# Designing a nanobody against the HscB J domain

The target is the J domain of HscB, an Escherichia coli co-chaperone involved in iron–sulfur cluster assembly. The site combines a loop rich in hydrogen-bonding groups with a helix bearing both hydrophobic and charged side chains.

Target sequence: DYFTLFGLPARYQLDTQALSLRFQDLQRQYHPDKFASGSQAEQLAAVQQSATINQAWQTLRHPLMRAEYLLSL

Starting nanobody (VHH): QVQLVESGGGLVQPGGSLRLSCVASGFSFSSFDDAIMGWFRQAPGKEREGLSLILVSDPSYTSYSDSVKGRFTISRDNAKNTVYLQMNSLKPEDTAVYYCVAFIEYGGYDFEYWGQGTQVTVSS

Co-folded model of the target and the binder:
């Protein structure tokens, strides 16, 4: 789940500073630019992983979306 | 101090109905218009499961898990500082301790409050 992606406990109360720092670290690791010279499959996977990281961050940083996500688990 | 107190649990036959209440104290729904109220449950040996959420500032904004959608209805009464869960068409699988929860943002900080729970048992 999205909490596991950021190494955070699955609960509403979370450390938003830690979330931001982990998001930045993940974006650095999986940014599509790091895979620009790879195969077509590698480039697509990087784009998909980056999109997943962005979606997870937008979901967990917003209180209502975070609560809705917790409901879905 | 924020406290949530659930009531309305009990023993009911399959197909029956119960209405749970959750009275909040230590904060007013009108004072924390970003507050989100909700219900979770935990059956023996299982992880806690989210059921429903309601936005305090807009009670028409409600969400439900697929497991209870169509059978359970969340509502609230700001004058009584109370959230309700109307549970219809109850099944043995609904047997659990039901917890009221408040998710509150204040001063840039997130707070999470849970009640002590009320037991619901669905058995013939």
């Amino acid at each position: 789940d999205y909490f596991t992606l950021f190494g955070l406990p699955a609960r509403y109360q979370l450390d938003t500073q830690a979330l931001s720092l982990r998001f930045q670290d993940l974006q650095r690791q999986y940014h599509p630019d790091k895979f620009a010279s790879g195969s077509q499959a590698e480039q697509l996977a990087a784009v998909q992983q980056s999109a997943t990281i962005n979606q997870a961050w937008q979901t967990l940083r917003h209180p209502l979306m975070r609560a809705e996500y917790l409901l879905s688990l | 101090q924020v406290q949530l107190v659930e009531s309305g649990g009990g023993l009911v036959q399959p197909g029956g109905s119960l209405r749970l209440s959750c009275v909040a104290s230590g904060f007013s729904f009108s004072s924390f218009d970003d507050a989100i109220m909700g219900w979770f449950r935990q059956a023996p040996g299982k992880e806690r499961e989210g059921l429903s959420l309601i936005l305090v500032s807009d009670p028409s904004y409600t969400s439900y898990s697929d497991s209870v959608k169509g059978r359970f209805t969340i509502s609230r009464d700001n004058a009584k500082n109370t959230v309700y869960l109307q549970m219809n068409s109850l099944k043995p699988e609904d047997t659990a301790v039901y917890y009221c929860v408040a998710f509150i943002e204040y001063g840039g900080y997130d707070f999470e409050y849970w009640g002590q729970g009320t037991q619901v048992t669905v058995s013939s």

Residues are numbered sequentially along each chain, not by an antibody scheme. All structures and binding outcomes here are computed, and none has been measured.

At the start, the binder meets the target's helix through Ile36 and Tyr61, which rest on Leu64, and Leu53, which covers Ala67, Glu68 and Leu71. Binder Tyr61 and framework Ser63 hydrogen-bond to target Glu68. In CDR3, Phe103 spans target Tyr12 and Ala67, Asp110 forms a salt bridge with target Arg66, and Glu112 hydrogen-bonds to the target backbone at Tyr12 and Gln13.

## 1. L53M and F111Y

What happens with L53M in CDR2 and F111Y in CDR3?

Computed binding goes down. Leu53 normally covers the target's helix and Phe111 grazes target Tyr12, but the mutant cannot be placed reliably, so contacts cannot explain the loss.

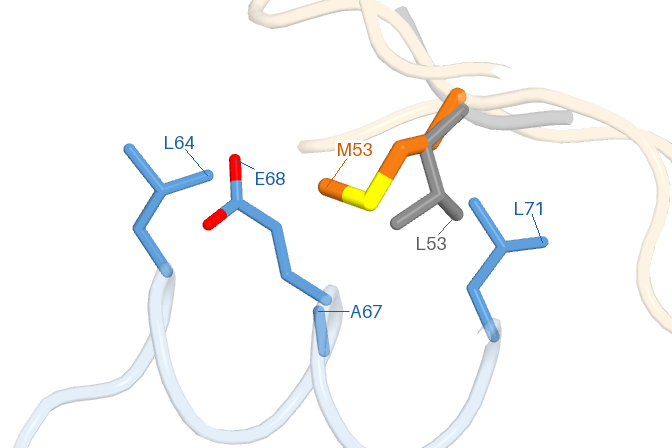
L53M beside target Leu64, Ala67, Glu68 and Leu71, with the old side chain gray, the new one orange and target residues blue. In every panel, a dashed line is a polar contact in that particular model; some don't hold up in repeat predictions, and the text doesn't count them.

## 2. L53M and Y61W

How does L53M fare alongside Y61W, also in CDR2?

The pair is predicted to weaken binding, and its placement is again uncertain. Tryptophan is larger than Tyr61 and lacks the hydroxyl suited to target Glu68. Flexible methionine, common to both trials, may also fit the helix less well than leucine.

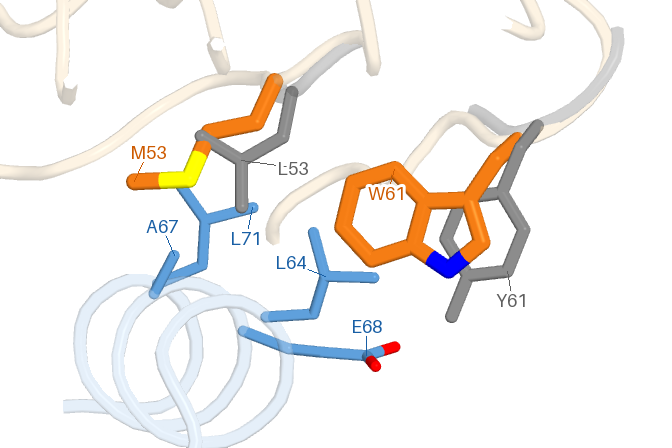
L53M and Y61W with target Leu64, Ala67, Glu68 and Leu71.

## 3. F103Y and G108D

What do F103Y and G108D do in CDR3?

They are predicted to strengthen binding, giving a new best design so far. Tyr103 keeps the ring's contacts with target Tyr12 and Ala67. Where Gly108 has no steady partner, Asp108 hydrogen-bonds through its backbone to target Thr16. Binder Glu105 also gains contact with target Pro63, and Tyr109 with target Gln13. CDR3 seems better seated, though neither mutation can be credited alone.

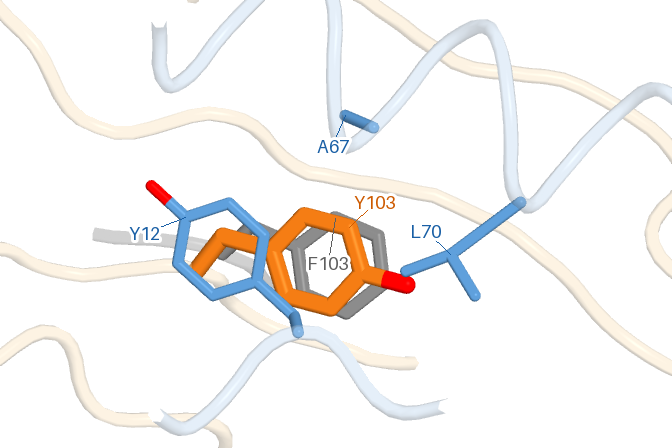
F103Y with target Tyr12, Ala67 and Leu70.

## 4. Y103V and D108N

What if the same positions take Y103V and D108N?

Computed binding holds about level, and neither is kept. The binder sits differently: Val103 contacts target Tyr12 and Leu71 instead of Tyr12 and Ala67, and the backbone of Asn108 bonds to target Arg11 instead of Thr16. The new contacts may offset the lost ones.

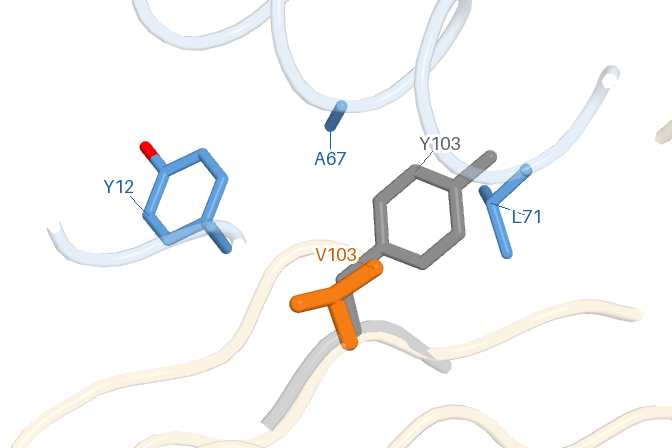
Y103V with target Tyr12, Ala67 and Leu71, the old binder superimposed on the new pose.

## 5. Y103F and D110S

Where do the CDR3 mutations Y103F and D110S leave the design?

It ranks about the same, so both are set aside. Phe103 keeps the ring's partners. Ser110 replaces the salt bridge to target Arg66 with a hydrogen bond and loses the backbone bond to target Leu14. Binder Leu55 gains target Leu64, while Tyr109 releases target Gln13, suggesting a roughly even exchange.

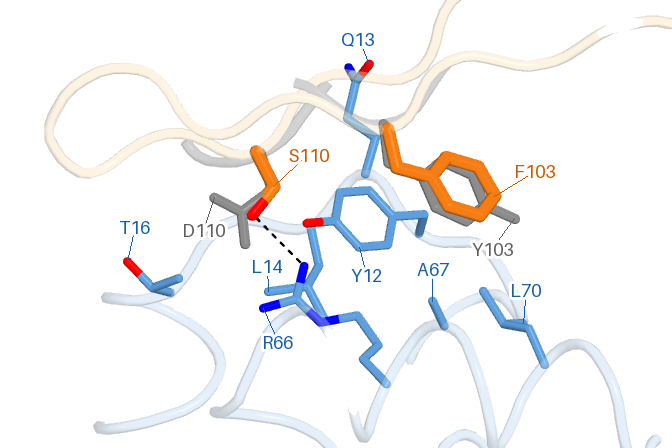
D110S and Y103F amid target Tyr12, Leu14, Arg66 and Ala67.

## 6. Y61L and D108S

What is the effect of Y61L in CDR2 with D108S in CDR3?

The predicted effect is neutral, and the pair is not retained. Leu61 cannot hydrogen-bond to target Glu68 and only brushes Leu64. Ser108 preserves the bonds to target Thr16 and reaches Gln17, while binder Ile36 gains target Pro63 and Ala67. These gains may mask a cost at position 61.

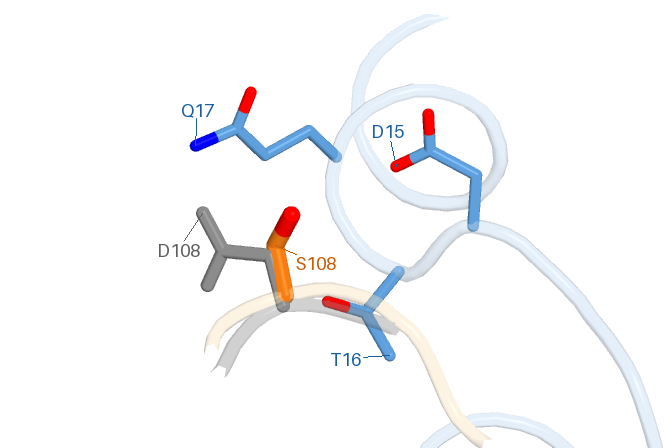
D108S with target Asp15, Thr16 and Gln17.

## 7. L53W, E105W and D110I

How does the design respond to L53W in CDR2 plus E105W and D110I in CDR3?

Computed binding falls sharply, with no dependable binding arrangement. Isoleucine cannot reproduce Asp110's salt bridge to target Arg66. The tryptophans may crowd the places where Leu53 meets the helix and Glu105 meets target Tyr12 and Pro63. Any of these could contribute.

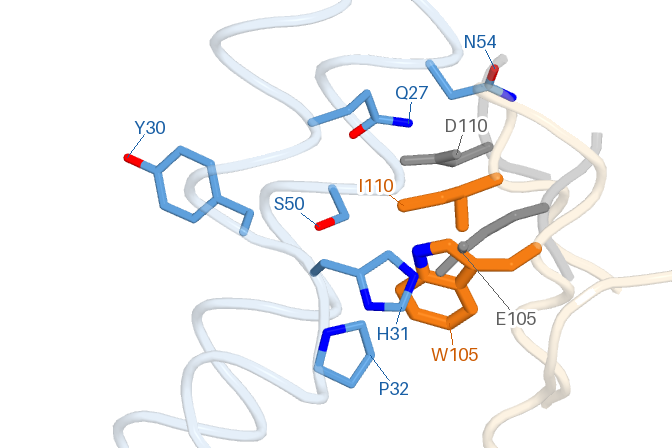
D110I and E105W with target Gln27, Tyr30, His31 and Pro32, the old binder superimposed on the new pose.

## 8. D108S and F111D

What follows from D108S and F111D in CDR3?

The design ranks slightly higher and becomes the best design so far. Ser108 retains the backbone bonds to target Thr16, which evidently need no acidic side chain. Asp111 lies against target Gln13 and hydrogen-bonds to it, whereas Phe111 only skims it. Binder Ile36 gains target Ala67, but Glu112's backbone loses a bond to target Gln13, perhaps limiting the benefit.

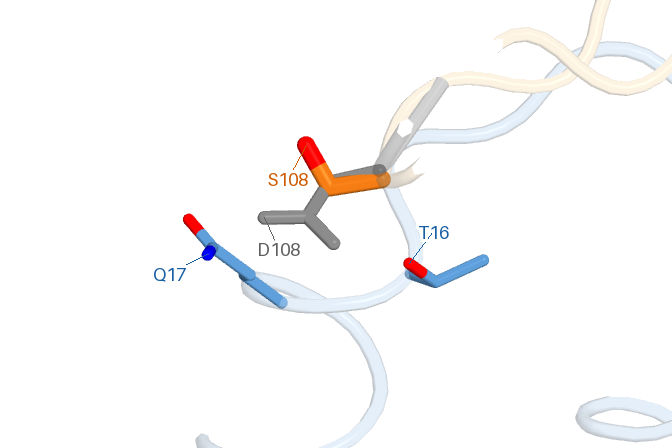
D108S with target Thr16 and Gln17.

## 9. S108Y and E112W

What comes of placing aromatics in CDR3 through S108Y and E112W?

The predicted effect is strongly negative, and the binder's position becomes unreliable. Ser108 and Glu112 both hydrogen-bond to the target's backbone, at Thr16 and at Tyr12 and Gln13 respectively. Tryptophan cannot accept hydrogen bonds as glutamate does, and either ring might obstruct so close an approach.

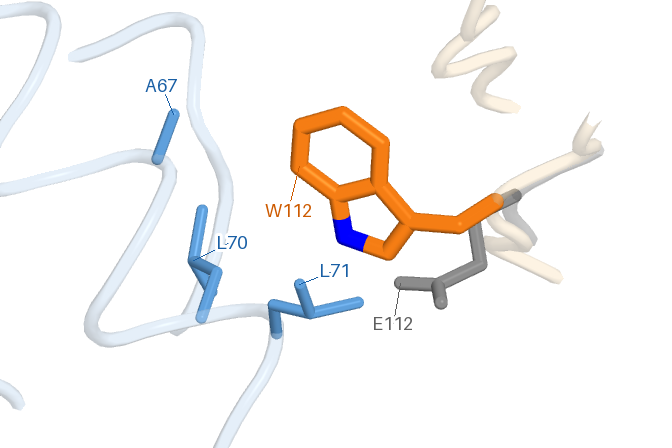
E112W with target Ala67, Leu70 and Leu71, the old binder superimposed on the new pose.

## 10. Y103F and S108G

What happens when Y103F and S108G restore two starting residues?

Computed binding is essentially unchanged, and the trial 8 design stays. Phe103 still spans target Tyr12 and Ala67, and Gly108 keeps the backbone bonds to target Thr16, although some packing is lost elsewhere. Neither hydroxyl appears essential here.

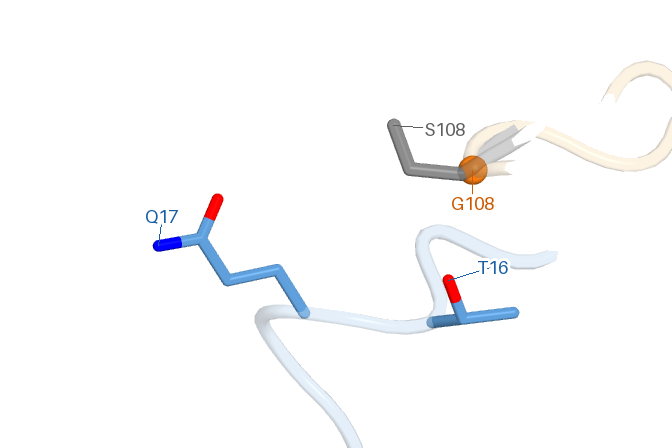
S108G with target Thr16 and Gln17.

## 11. E105D and S108G

How does S108G fare with E105D, also in CDR3?

This combination ranks lower. The shorter Asp105 scarcely reaches target Pro63, and Gly108 loses its bonds to target Thr16. Hydrogen bonds from binder Tyr61 to target Glu68 and from Tyr109 to target Gln13 also disappear. Since glycine is tolerated in trial 10, shortening residue 105 may be the cause, alone or together with a more flexible loop.

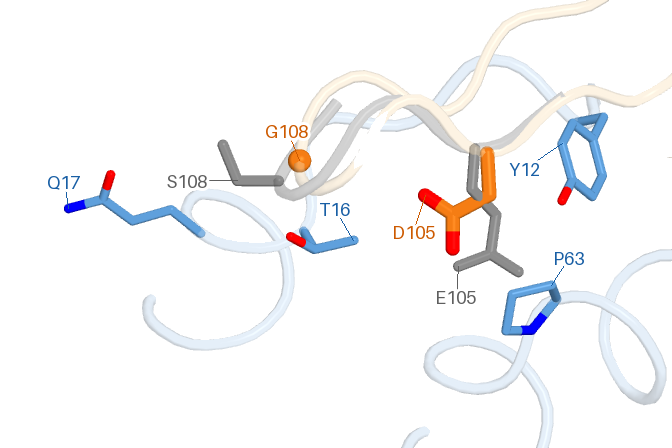
S108G and E105D with target Tyr12, Thr16, Gln17 and Pro63.

## 12. Y61R, E105I and D111Y

What does Y61R in CDR2 do alongside E105I and D111Y in CDR3?

Together they are predicted to weaken binding. Despite its positive charge, Arg61 forms no salt bridge with target Glu68, and it gives up tyrosine's hydrogen bond and most contact with target Leu64. Ile105 still meets target Pro63, but Tyr111 loses the bond to target Gln13. The missing polar contacts are a plausible cause.

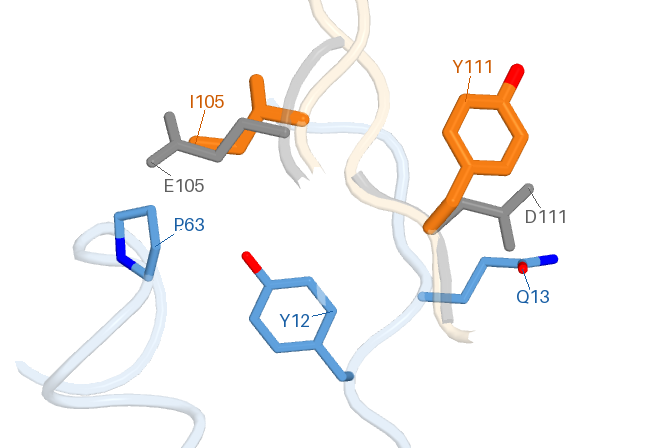
D111Y and E105I with target Tyr12, Gln13 and Pro63.

## 13. L53T and D111L

Where does a design with L53T in CDR2 and D111L in CDR3 rank?

It ranks about level and is not carried forward. The smaller Thr53 retains only Leu71 of leucine's target partners, and Leu111 touches target Gln13 without a hydrogen bond. Binder Tyr61 and Ser63 lose their bonds to target Glu68. New packing by binder Ile36, Leu55 and Ser63 may compensate.

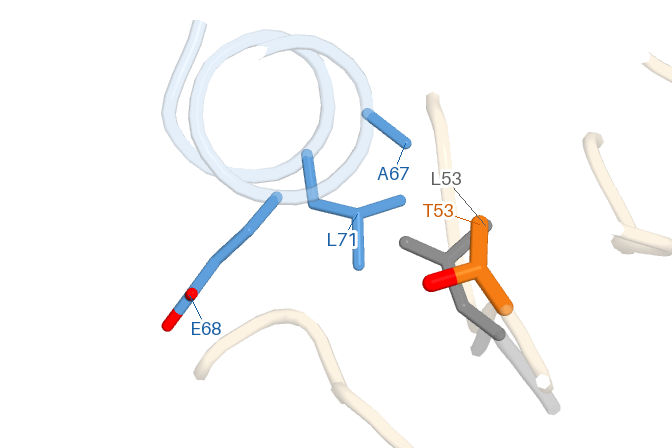
L53T with target Ala67, Glu68 and Leu71.

## 14. Y109N and D110V

What results from the adjacent CDR3 mutations Y109N and D110V?

They are predicted to weaken binding greatly, and no trustworthy complex emerges. Asparagine removes the ring lying along target Gln13, Leu14 and Asp15. Valine offers target Arg66 no polar partner, and its branching might disturb the backbone bond to target Leu14.

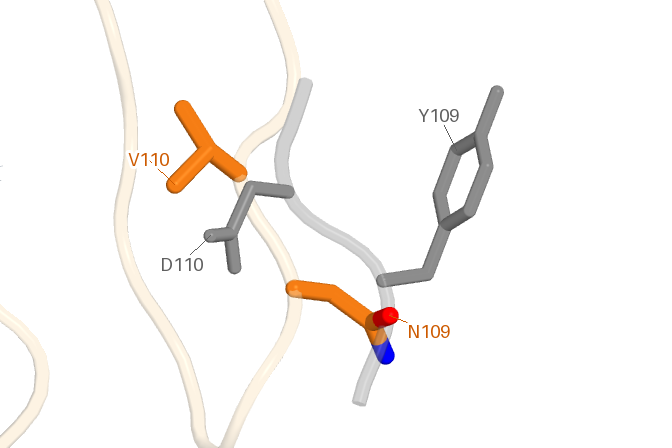
D110V and Y109N, the old binder superimposed on the new pose, with no target residue drawn.

## 15. I104M, D111I and E112T

How do I104M, D111I and E112T in CDR3 affect the design?

Computed binding goes down. Residue 104 stays at the fringe of target Tyr12, while Ile111 loses the bond to target Gln13. Thr112 no longer bonds to the target backbone at Tyr12 and Gln13, probably because it lacks glutamate's reach. Added contacts along the target's helix apparently do not make up the difference.

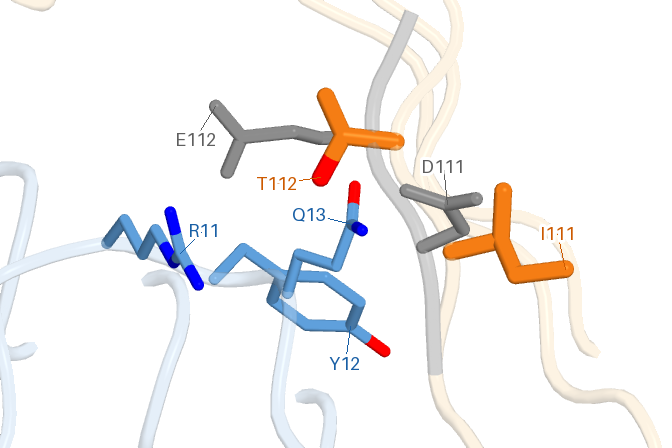
E112T and D111I with target Arg11, Tyr12 and Gln13.

## 16. L53I, Y61N and E105Y

What about L53I and Y61N in CDR2, combined with E105Y in CDR3?

The predicted effect is negative. Ile53 loses target Leu71, Asn61 makes only glancing contact with target Leu64 and Glu68, and binder Ser63 loses its bond to that glutamate. Tyr105 still meets target Pro63, so a looser hold on the helix is a reasonable inference.

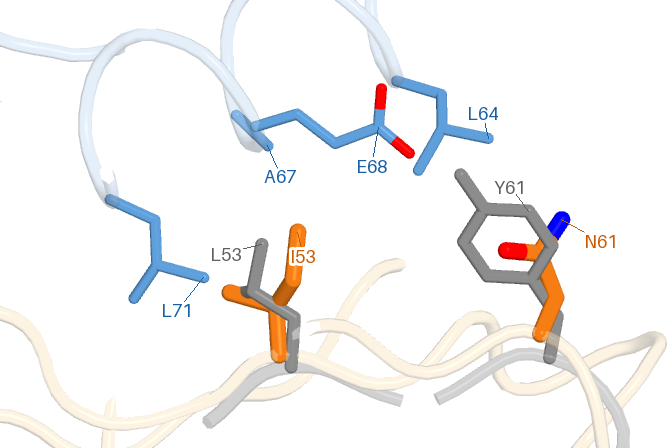
L53I and Y61N with target Leu64, Ala67, Glu68 and Leu71.

## 17. L53Y and D110V

What happens when L53Y in CDR2 accompanies D110V in CDR3?

The design ranks far lower and cannot be positioned with confidence. Tyrosine may be too bulky for leucine's place on the helix, and valine cannot pair with target Arg66. Every trial with a hydrophobic residue at 110 shows a large predicted loss, though always alongside other mutations.

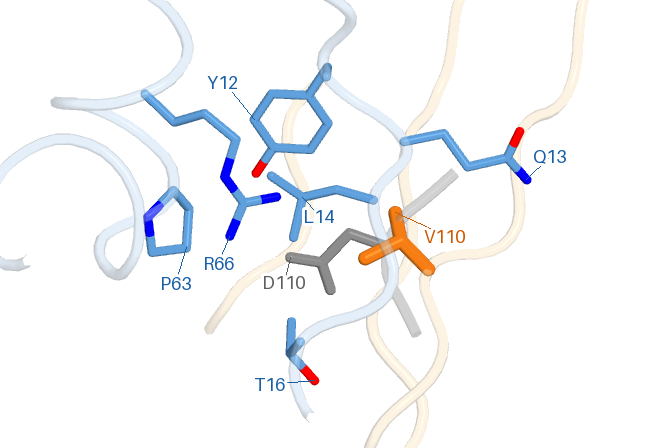
D110V with target Tyr12, Leu14, Pro63 and Arg66.

## 18. Y103F, D110S and D111F

What is the combined effect of Y103F, D110S and D111F in CDR3?

Computed binding goes up, and all three are kept. Phe103 still spans target Tyr12 and Ala67, while Phe111 gives up the bond to target Gln13. Ser110 trades the salt bridge for a hydrogen bond to target Arg66 and, unlike in trial 5, retains the backbone bond to target Leu14. Binder Glu105 gains packing and a hydrogen bond with target Tyr12, and Leu55 reaches target Leu64. This design differs from trial 5's only in having Ser108 for Asp108, suggesting that the benefit depends on that neighbour.

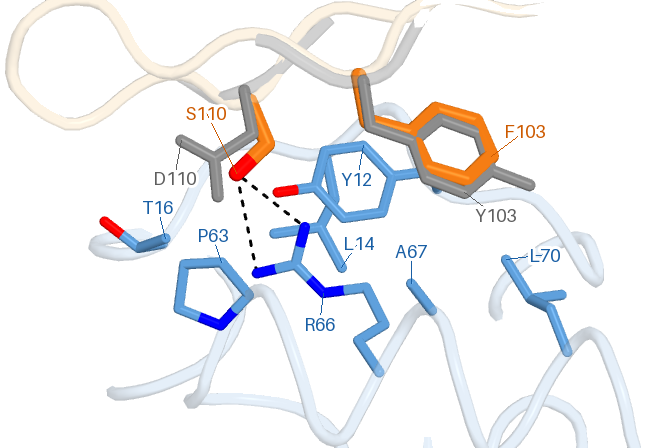
D110S and Y103F with target Tyr12, Leu14, Arg66 and Ala67.

## What this target wants from a binder

The best design overall comes from trial 18: QVQLVESGGGLVQPGGSLRLSCVASGFSFSSFDDAIMGWFRQAPGKEREGLSLILVSDPSYTSYSDSVKGRFTISRDNAKNTVYLQMNSLKPEDTAVYYCVAFIEYGSYSFEYWGQGTQVTVSS

It ranks far higher than the start, with a moderately confident predicted interface. Positions 103 and 111 have returned to phenylalanine, leaving G108S and D110S as the only net mutations.

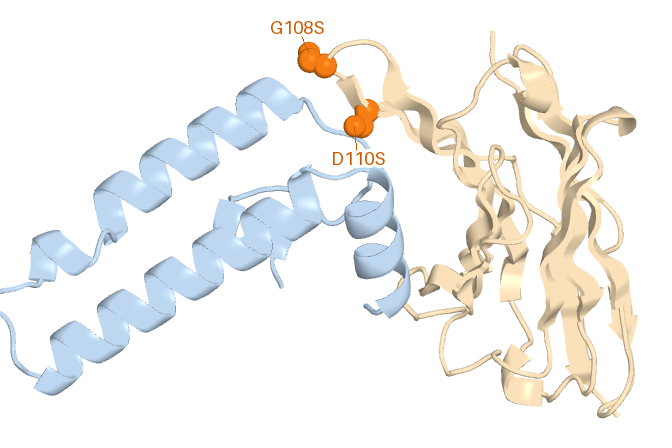
The final complex, with the target pale blue, the binder pale orange and side chains that differ from the start as orange spheres.

Along the target's loop, the predictions favor a closely fitted, hydrogen-bonding CDR3. Serine at 108 and 110 allows backbone bonds to target Thr16 and Leu14, and target Arg66 accepts a neutral polar partner. Glu112 reaches the target's backbone, Glu105 links target Tyr12 and Pro63, and Tyr109 rests on target Asp15. Phenylalanine or tyrosine suits 103, while 111 tolerates several kinds of side chain.

On the helix, the predictions favor binder Leu53 over target Ala67 and Leu71, and hydrophobic Ile36 and Leu55 against target Leu64. Binder Tyr61 adds a ring to that patch and, with Ser63, offers a hydroxyl to target Glu68.

Designs rank lower when they carry methionine or aromatics at 53, branched hydrophobic residues at 110, a bulky ring at 108, or replacements for Glu105, Tyr109 or Glu112, as do most that replace Tyr61. These are the changes to avoid, with the caution that each is seen only in combination with other mutations.